# Reading a nanobody interface on an iron-only hydrogenase system regulator

The target was an iron-only hydrogenase system regulator from Bacillota, and the sequence used may represent just one domain of it. The modelled binding site took in the face of a helix, neighbouring strands and the loop at the target's N-terminus. The binder was a nanobody of 119 residues, with three variable loops called CDR1, CDR2 and CDR3.

Target sequence: MVPVFAKSSQTFLVGMQVPHRADLAPEVQSIITRYGQDIMGRFGIPSPDKNRGLIVLLMQEAAAVGRLTAELQEVAEIEVKTVAFD

Starting nanobody: QLQLVETGGGLVKPGGSLRLSCVVSGFNIRYYYMAWVRQAPGKELEWVSSIMAVVIQIYYEDSVKGRFTISTDNAKNTLYLQMSSLKPEDTAVYYCARLDPYTGEIEYWGQGTQVTVSS

This is the structural model for those sequences.
Amino acid sequence: MVPVFAKSSQTFLVGMQVPHRADLAPEVQSIITRYGQDIMGRFGIPSPDKNRGLIVLLMQEAAAVGRLTAELQEVAEIEVKTVAFD
Amino acid sequence: QLQLVETGGGLVKPGGSLRLSCVVSGFNIRYYYMAWVRQAPGKELEWVSSIMAVVIQIYYEDSVKGRFTISTDNAKNTLYLQMSSLKPEDTAVYYCARLDPYTGEIEYWGQGTQVTVSS
């Protein structure tokens, strides 16, 4: 029996830097919206001096984190950083 | 085109060690639930260990805990299984696999590498 991620009591901060590109913004938002039930909180920080924005998500399910980050990486090659709290 | 290629199997005496490698192309293993599964002759497929590196989660089947260590080298897109204190019951074909993290089903797997533990 393969373990699945429902057993973890972890909380995740999932951070990503998203290029300010008009062709990426709707697709990135669509991916994040698909996981809306798994996102407990969200905020963004614009960086006027850089061509990127920072989005941070609060999530509690490792499987959802894995799928969300895989979709983002495949579409936009966005590097994702995570912090886990046990 | 997805490809998972296992290497590192062989014949080893009880108590010995082997390191299995799985070189992956076509996707970035850091973001996926990866596993080692094995099949002994005449037996069903058995999950051994799994890792989802992006969330820093590692699991082991009870009989291999403390003897096997799963790891990744994300720069080389390679999954490893360090096996030590090997026993005859570890004899099997070992497969590298990508799993669905919600269901645990195998999405892709390689050709396998044979591990034989005998005197």

Nothing was measured in a lab: every structure was computed, and each effect was judged by how a prediction model rated the interface. A script chose the substitutions, and each variant was built on the best design so far and compared with it. Residues are numbered sequentially along each chain, with no antibody numbering scheme.

## CDR3 between the N-terminal loop and the helix

The substitution G104->K was predicted to be harmful. This CDR3 glycine had only grazed the target's V2 and V4, and with lysine in its place the nanobody could not be positioned with confidence. A long, charged side chain may have been hard to fit into these particular surroundings.

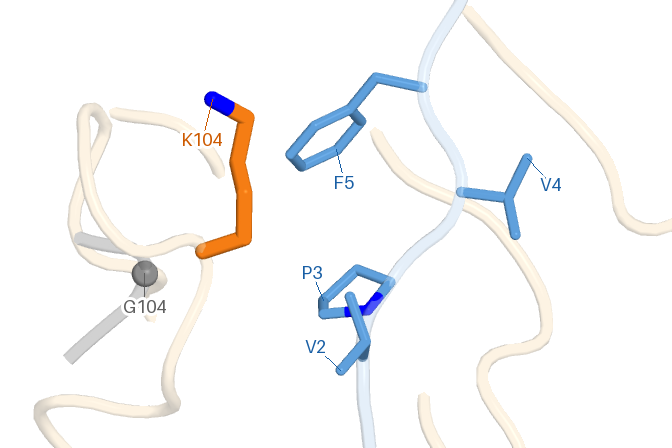
G104->K beside target residues V2, P3, V4 and F5, with the old side chain in gray, the new one in orange and the target's residues in blue. In every panel, a dashed line is a polar contact in that particular model; the description keeps to bonds found in a majority of the models.

P101->K, also in CDR3, came out as harmful too. Proline had rested against the target's F5 and A63, whereas the lysine variant had no reliable binding geometry. Proline is compact and nonpolar and restrains the backbone, all properties that lysine gives up.

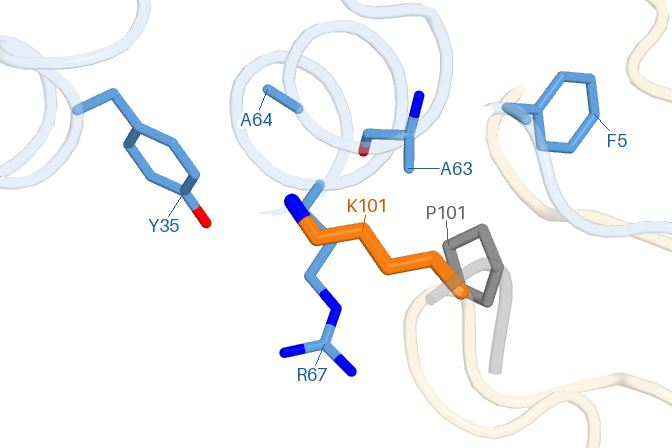
P101->K laid onto the earlier design's pose, with target residues F5, Y35, A63, A64 and R67.

For P101->A, the prediction was again harmful. No dependable complex emerged to show whether alanine could keep the contacts with the target's F5 and A63. Since alanine is small and uncharged, the two results together suggested that proline's ring itself mattered, for packing or for loop shape.

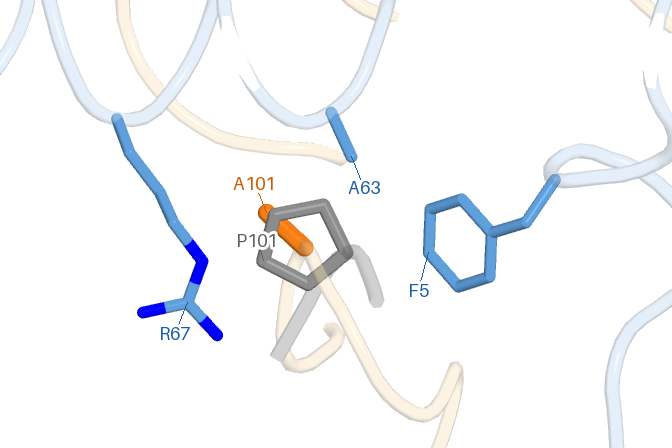
P101->A with target residues F5, A63 and R67.

## CDR1 at the end of the helix

N28->Y was predicted to be harmless, leaving the design about level. The CDR1 asparagine had hardly reached the target's Q73, while the larger tyrosine lay against it. A salt bridge also appeared between the binder's E107 and the target's R67. These added contacts brought no clear gain, so the starting design stayed in place.

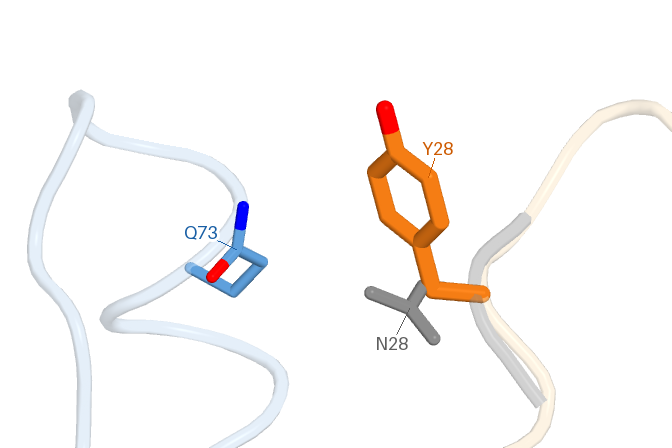
N28->Y next to the target's Q73.

R30->F was predicted to be helpful, and this variant became the best design so far. The CDR1 arginine had made a hydrogen bond to the backbone of the target's V80, but phenylalanine found no lasting partner on the target. Elsewhere, the binder's Y32 lost its hydrogen bond to the target's E74, and the binder's E107 gained the salt bridge to the target's R67. That bridge had also formed with N28->Y to no benefit, so the contacts did not readily explain the improvement.

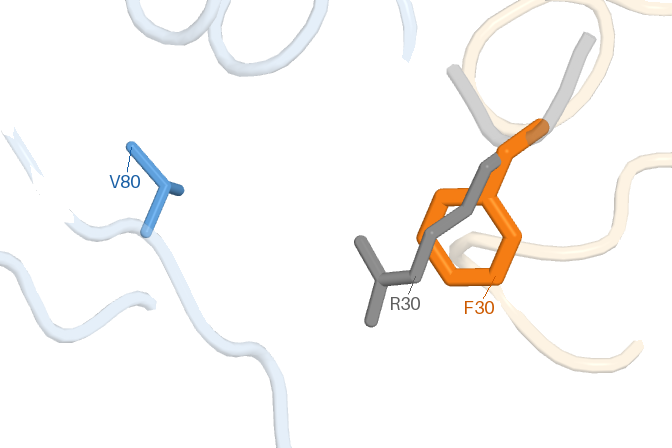
R30->F next to the target's V80.

## The three loops across the site

The pair Y31->H/P101->D was predicted to be very harmful. In the design now carrying F30, the binder's Y31 covered T69, A70 and Q73 on the target helix, and its P101 touched the target's F5, A63 and R67. With a smaller polar ring at one position and a negative charge at the other, no confident complex was obtained. Either substitution could have disrupted the packing.

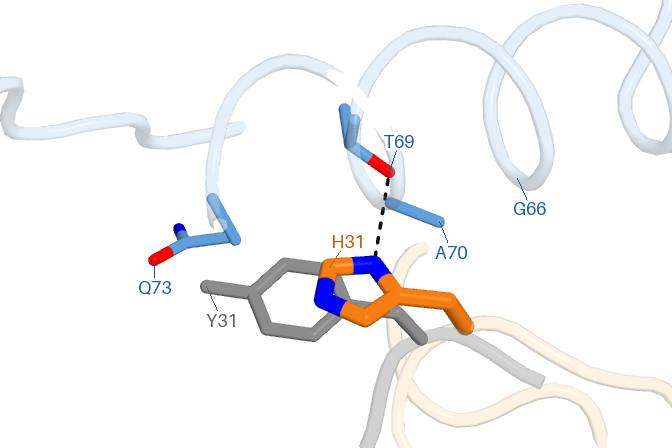
Y31->H with target residues G66, T69, A70 and Q73.

G104->I registered as strongly harmful. Isoleucine might seem a natural partner for the target's V2 and V4, which glycine only brushed, yet the nanobody's placement became uncertain. A side chain that branches so near the backbone may have crowded the site or distorted CDR3.

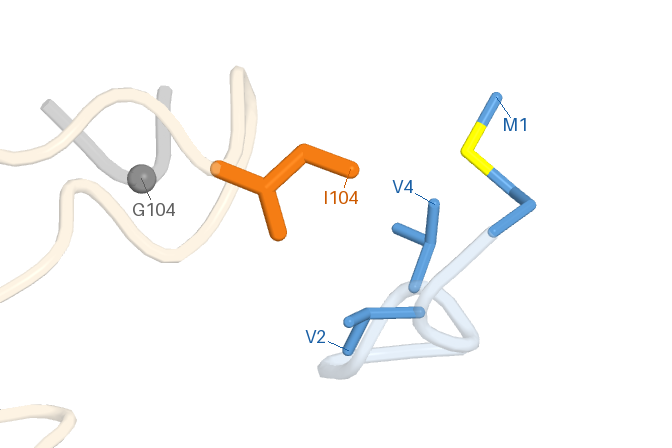
G104->I with target residues M1, V2 and V4.

Together, Y31->S/V55->F were predicted to be harmful. Serine removed the ring that had lain over the target's T69, A70 and Q73. Phenylalanine enlarged a CDR2 valine that had nestled among the target's F12, A62 and V65. Lost packing at one spot and crowding at the other were both plausible, but the variant gave no trustworthy structure and did not separate the two.

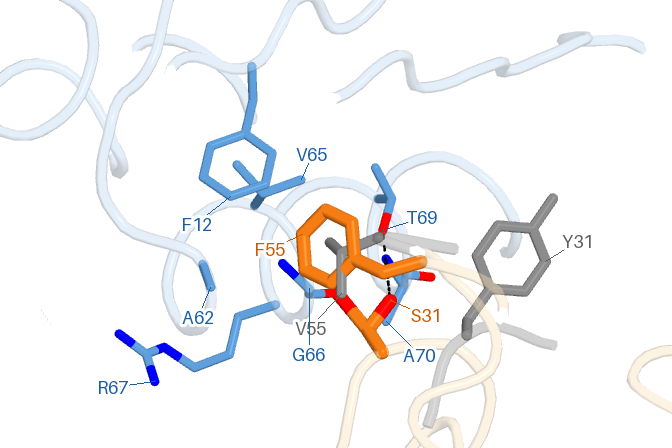
Y31->S/V55->F with target residues F12, A62, V65, G66, R67, T69 and A70.

## CDR1 from the N-terminal loop to the helix

Y33->L was predicted to be harmless, with essentially no change. The CDR1 tyrosine had leaned on the target's F5 and hydrogen-bonded to the backbone of its P3. Leucine kept the F5 contact without that bond, and the binder's Y59 also lost touch with the target's P3. The hydrogen bond therefore looked dispensable, though the substitution was not adopted here.

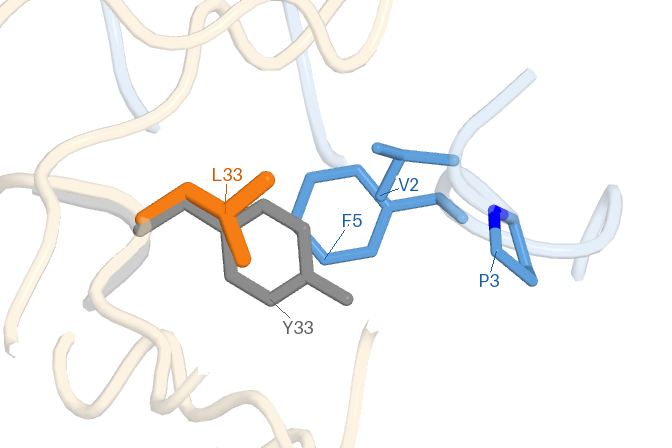
Y33->L with target residues V2, P3 and F5.

With Y33->I, the predicted effect was very harmful. Tyrosine's contacts with the target's P3 and F5 gave way to an unresolved binding mode. Isoleucine and leucine have the same atoms, and neither side chain can form a hydrogen bond, so shape was the likely difference. Isoleucine branches one carbon closer to the backbone than leucine or tyrosine does.

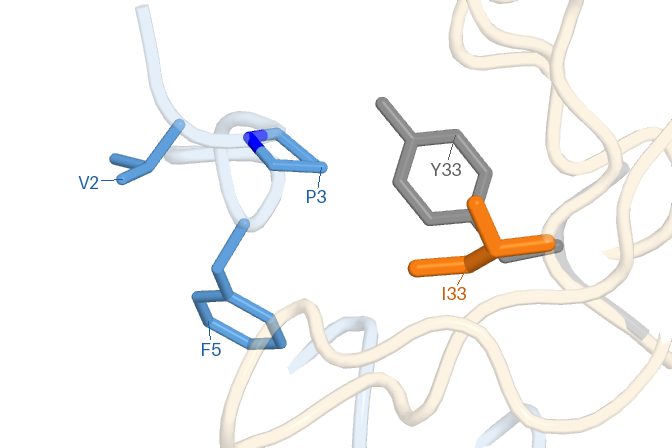
Y33->I with target residues V2, P3 and F5.

Y32->H came out as helpful in the prediction and joined F30 in the best design so far. Tyrosine had sat against the target's A70, which the smaller histidine only skimmed. The binder's R98 also came close to the target's R67, placing two positive charges together. Neither change is normally favorable, so the contacts left this gain unexplained.

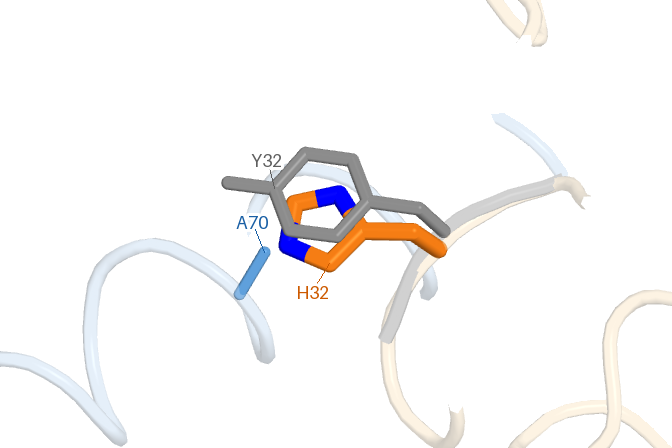
Y32->H beside the target's A70.

Y31->F was predicted to be harmless but no better, and tyrosine was retained. Phenylalanine covered the same target residues, T69, A70 and Q73. Because only a hydroxyl group separates the two side chains, the broad aromatic ring was probably what suited this stretch of helix.

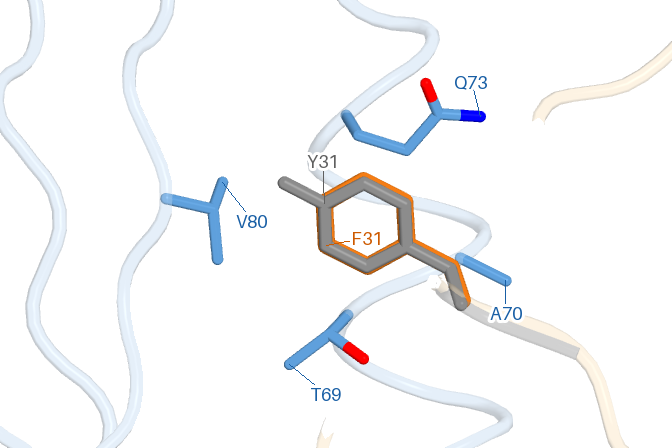
Y31->F with target residues T69, A70, Q73 and V80.

The prediction for Y31->I/I56->L was strongly harmful. The binder's Y31 had spread across the target's T69, A70 and Q73, while I56 in CDR2 had only a glancing contact with the target's A84. The variant could not be placed reliably. Losing the flat ring was a tempting explanation, but an effect of leucine on the shape of CDR2 could not be excluded.

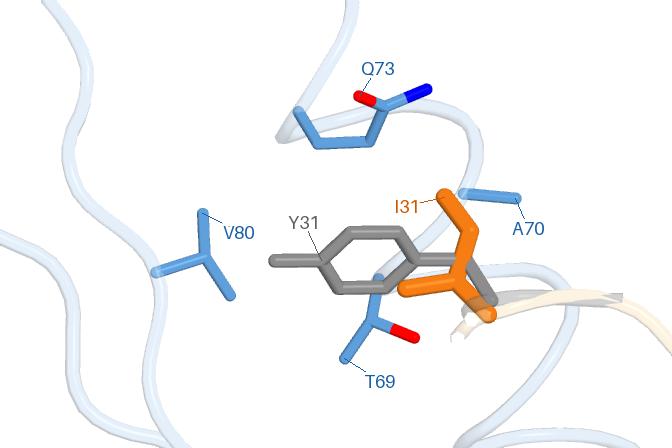
Y31->I laid onto the earlier design's pose, with target residues T69, A70, Q73 and V80.

## CDR2 and CDR3 near the start of the helix

Y59->R/Y102->R was predicted to be highly harmful. Y59 in CDR2 had lain against the target's P3 and F5, and Y102 in CDR3 against its A63 and R67. No convincing arrangement was found with the two arginines. One would have brought charge to a nonpolar patch and the other might have repelled the target's R67, although their separate effects were unknown.

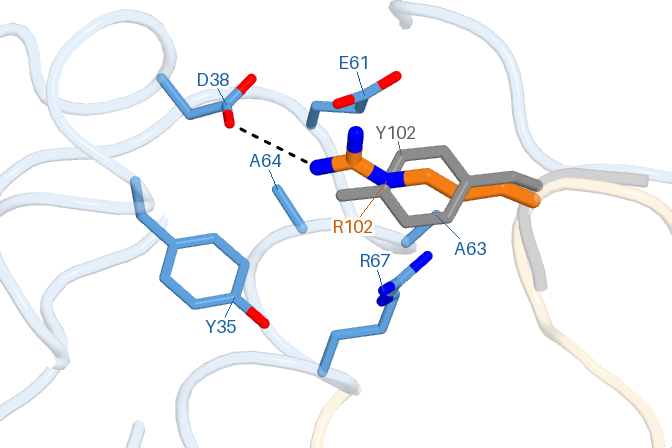
Y102->R with target residues Y35, D38, E61, A63, A64 and R67.

V55->P/Y102->T also had a very harmful predicted effect. The valine's fit against the target's F12, A62 and V65, and the tyrosine's against its A63 and R67, had no dependable counterpart in the variant. Proline could have bent CDR2, threonine could have been too short to replace the ring, or both could have contributed.

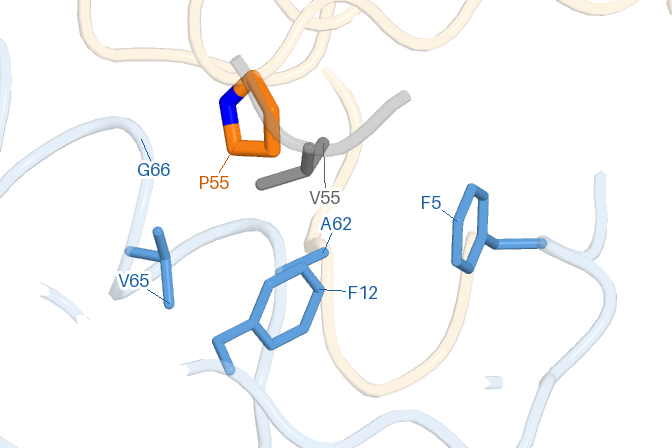
V55->P with target residues F5, F12, A62, V65 and G66.

## Facing the target's N-terminal loop

G104->L was predicted to be severely harmful. Where glycine had lightly touched the target's V2 and V4, leucine left the complex poorly defined. Since leucine fared much like isoleucine, branching next to the backbone could not be the whole explanation. Bulky, branched side chains seemed a poor fit here, despite their nonpolar neighbours on the target.

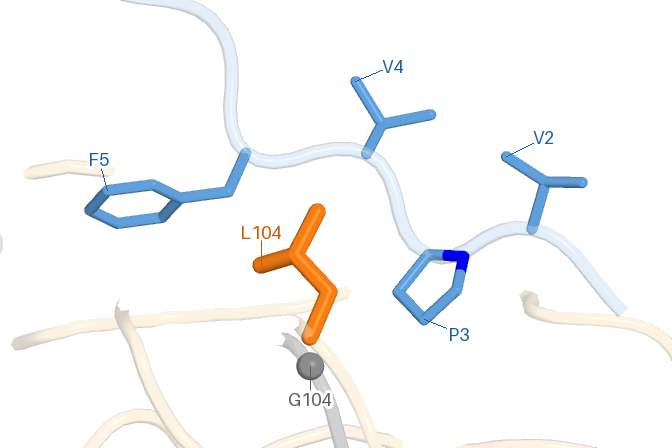
G104->L with target residues V2, P3, V4 and F5.

The pair Y33->L/G104->K was predicted to be helpful, and both substitutions entered the best design so far. Leucine again kept contact with the target's F5 while giving up the hydrogen bond to its P3. Lysine lay against the target's V2 and F5, where glycine had only grazed V2 and V4. Its flexible, unbranched hydrocarbon stem can supply this kind of nonpolar contact.

The wider interface shifted as well. The binder's Y31 reached the target's I78 and V80, and the binder's V54 also met V80. The binder's R98 no longer sat close to the target's like-charged R67, while binder residues W47 and M52 lost contact with target residues V2 and G66, respectively.

Tried separately, the leucine had been neutral and the lysine harmful. Perhaps shrinking the binder's residue 33 made room for lysine beside the target's F5. However, lysine alone had been tested before F30 and H32 entered the binder, so those changes may also have played a part.

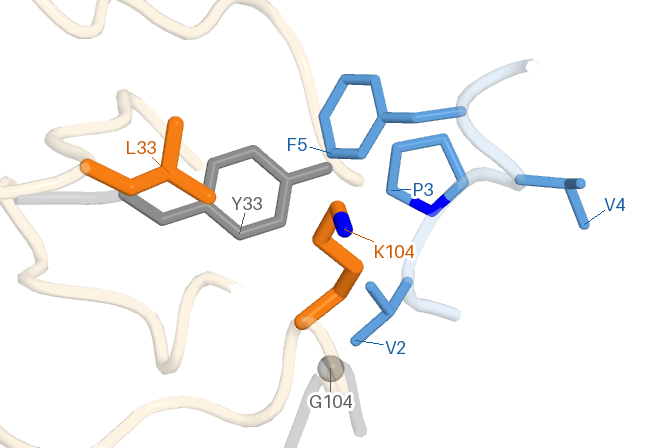
Y33->L/G104->K with target residues V2, P3, V4 and F5.

## Along the helix face

P101->W was predicted to be very harmful. Proline at this stage touched the target's A63 and R67, whereas tryptophan settled against its G66 and R67. The binder lost the salt bridge from E107 to the target's R67, along with the contacts from Y31 to the target's I78 and from V54 to the target's V80. Such scattered losses suggested that the large ring had shifted the nanobody. As with lysine and alanine, giving up proline's shape may also have mattered.

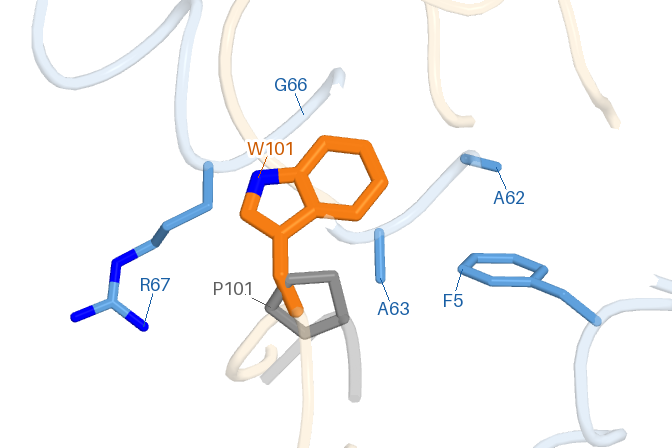
P101->W with target residues F5, A62, A63, G66 and R67.

For V55->Y, the predicted outcome was strongly harmful. Valine had fitted against the target's nonpolar F12, A62 and V65, and the tyrosine variant yielded no credible placement. This single substitution suggested limited room at the position, consistent with the earlier pair that had put phenylalanine there.

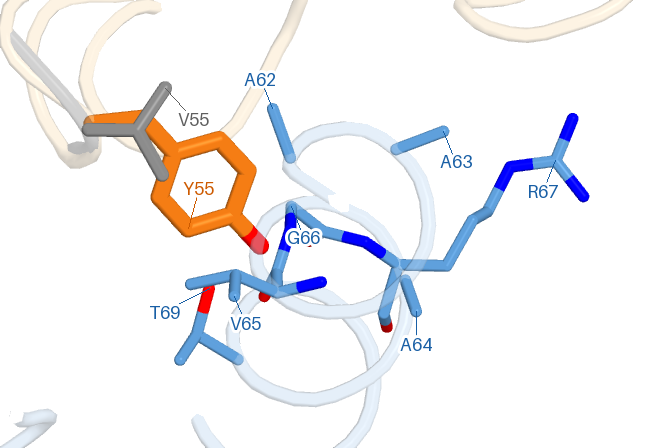
V55->Y laid onto the earlier design's pose, with target residues A62 through R67 and T69.

## The whole interface

The best design overall carried R30->F/Y32->H/Y33->L/G104->K. It was predicted to be far better than the starting nanobody, and its modelled interface was moderately confident.

Final nanobody: QLQLVETGGGLVKPGGSLRLSCVVSGFNIFYHLMAWVRQAPGKELEWVSSIMAVVIQIYYEDSVKGRFTISTDNAKNTLYLQMSSLKPEDTAVYYCARLDPYTKEIEYWGQGTQVTVSS

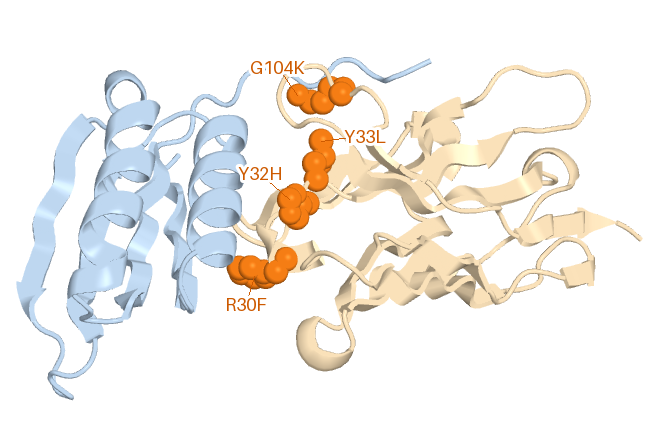
The whole final complex, with the target in pale blue, the binder in pale orange and the side chains that differ from the start as orange spheres.

Along the target helix, the predictions favored an aromatic ring at binder position 31, either tyrosine or phenylalanine, over the target's T69, A70 and Q73. They favored a compact valine at position 55 against the target's F12, A62 and V65, and proline at 101 against its A63 and R67. The binder's Y102 shared that last patch, and its D100 and E107 formed salt bridges with the target's R67. Hydrogen bonds linked the binder's V54 backbone to the target's T82 and the binder's Q57 to the target's Q10, though none of these supporting residues was varied alone.

At the target's N-terminal loop, the favored arrangement was binder L33 together with K104, covering the target's V2 and F5, with binder W47 and Y59 alongside. Phenylalanine at binder position 30 and histidine at 32 were preferred despite making little direct contact. The predictions argued against replacing the binder's P101, putting a large ring at 55, using isoleucine at 33, or adding bulk at 104 while tyrosine remained at 33. Every pair that removed the six-membered ring at 31 or 102 also fared poorly, so keeping both rings was the safer choice.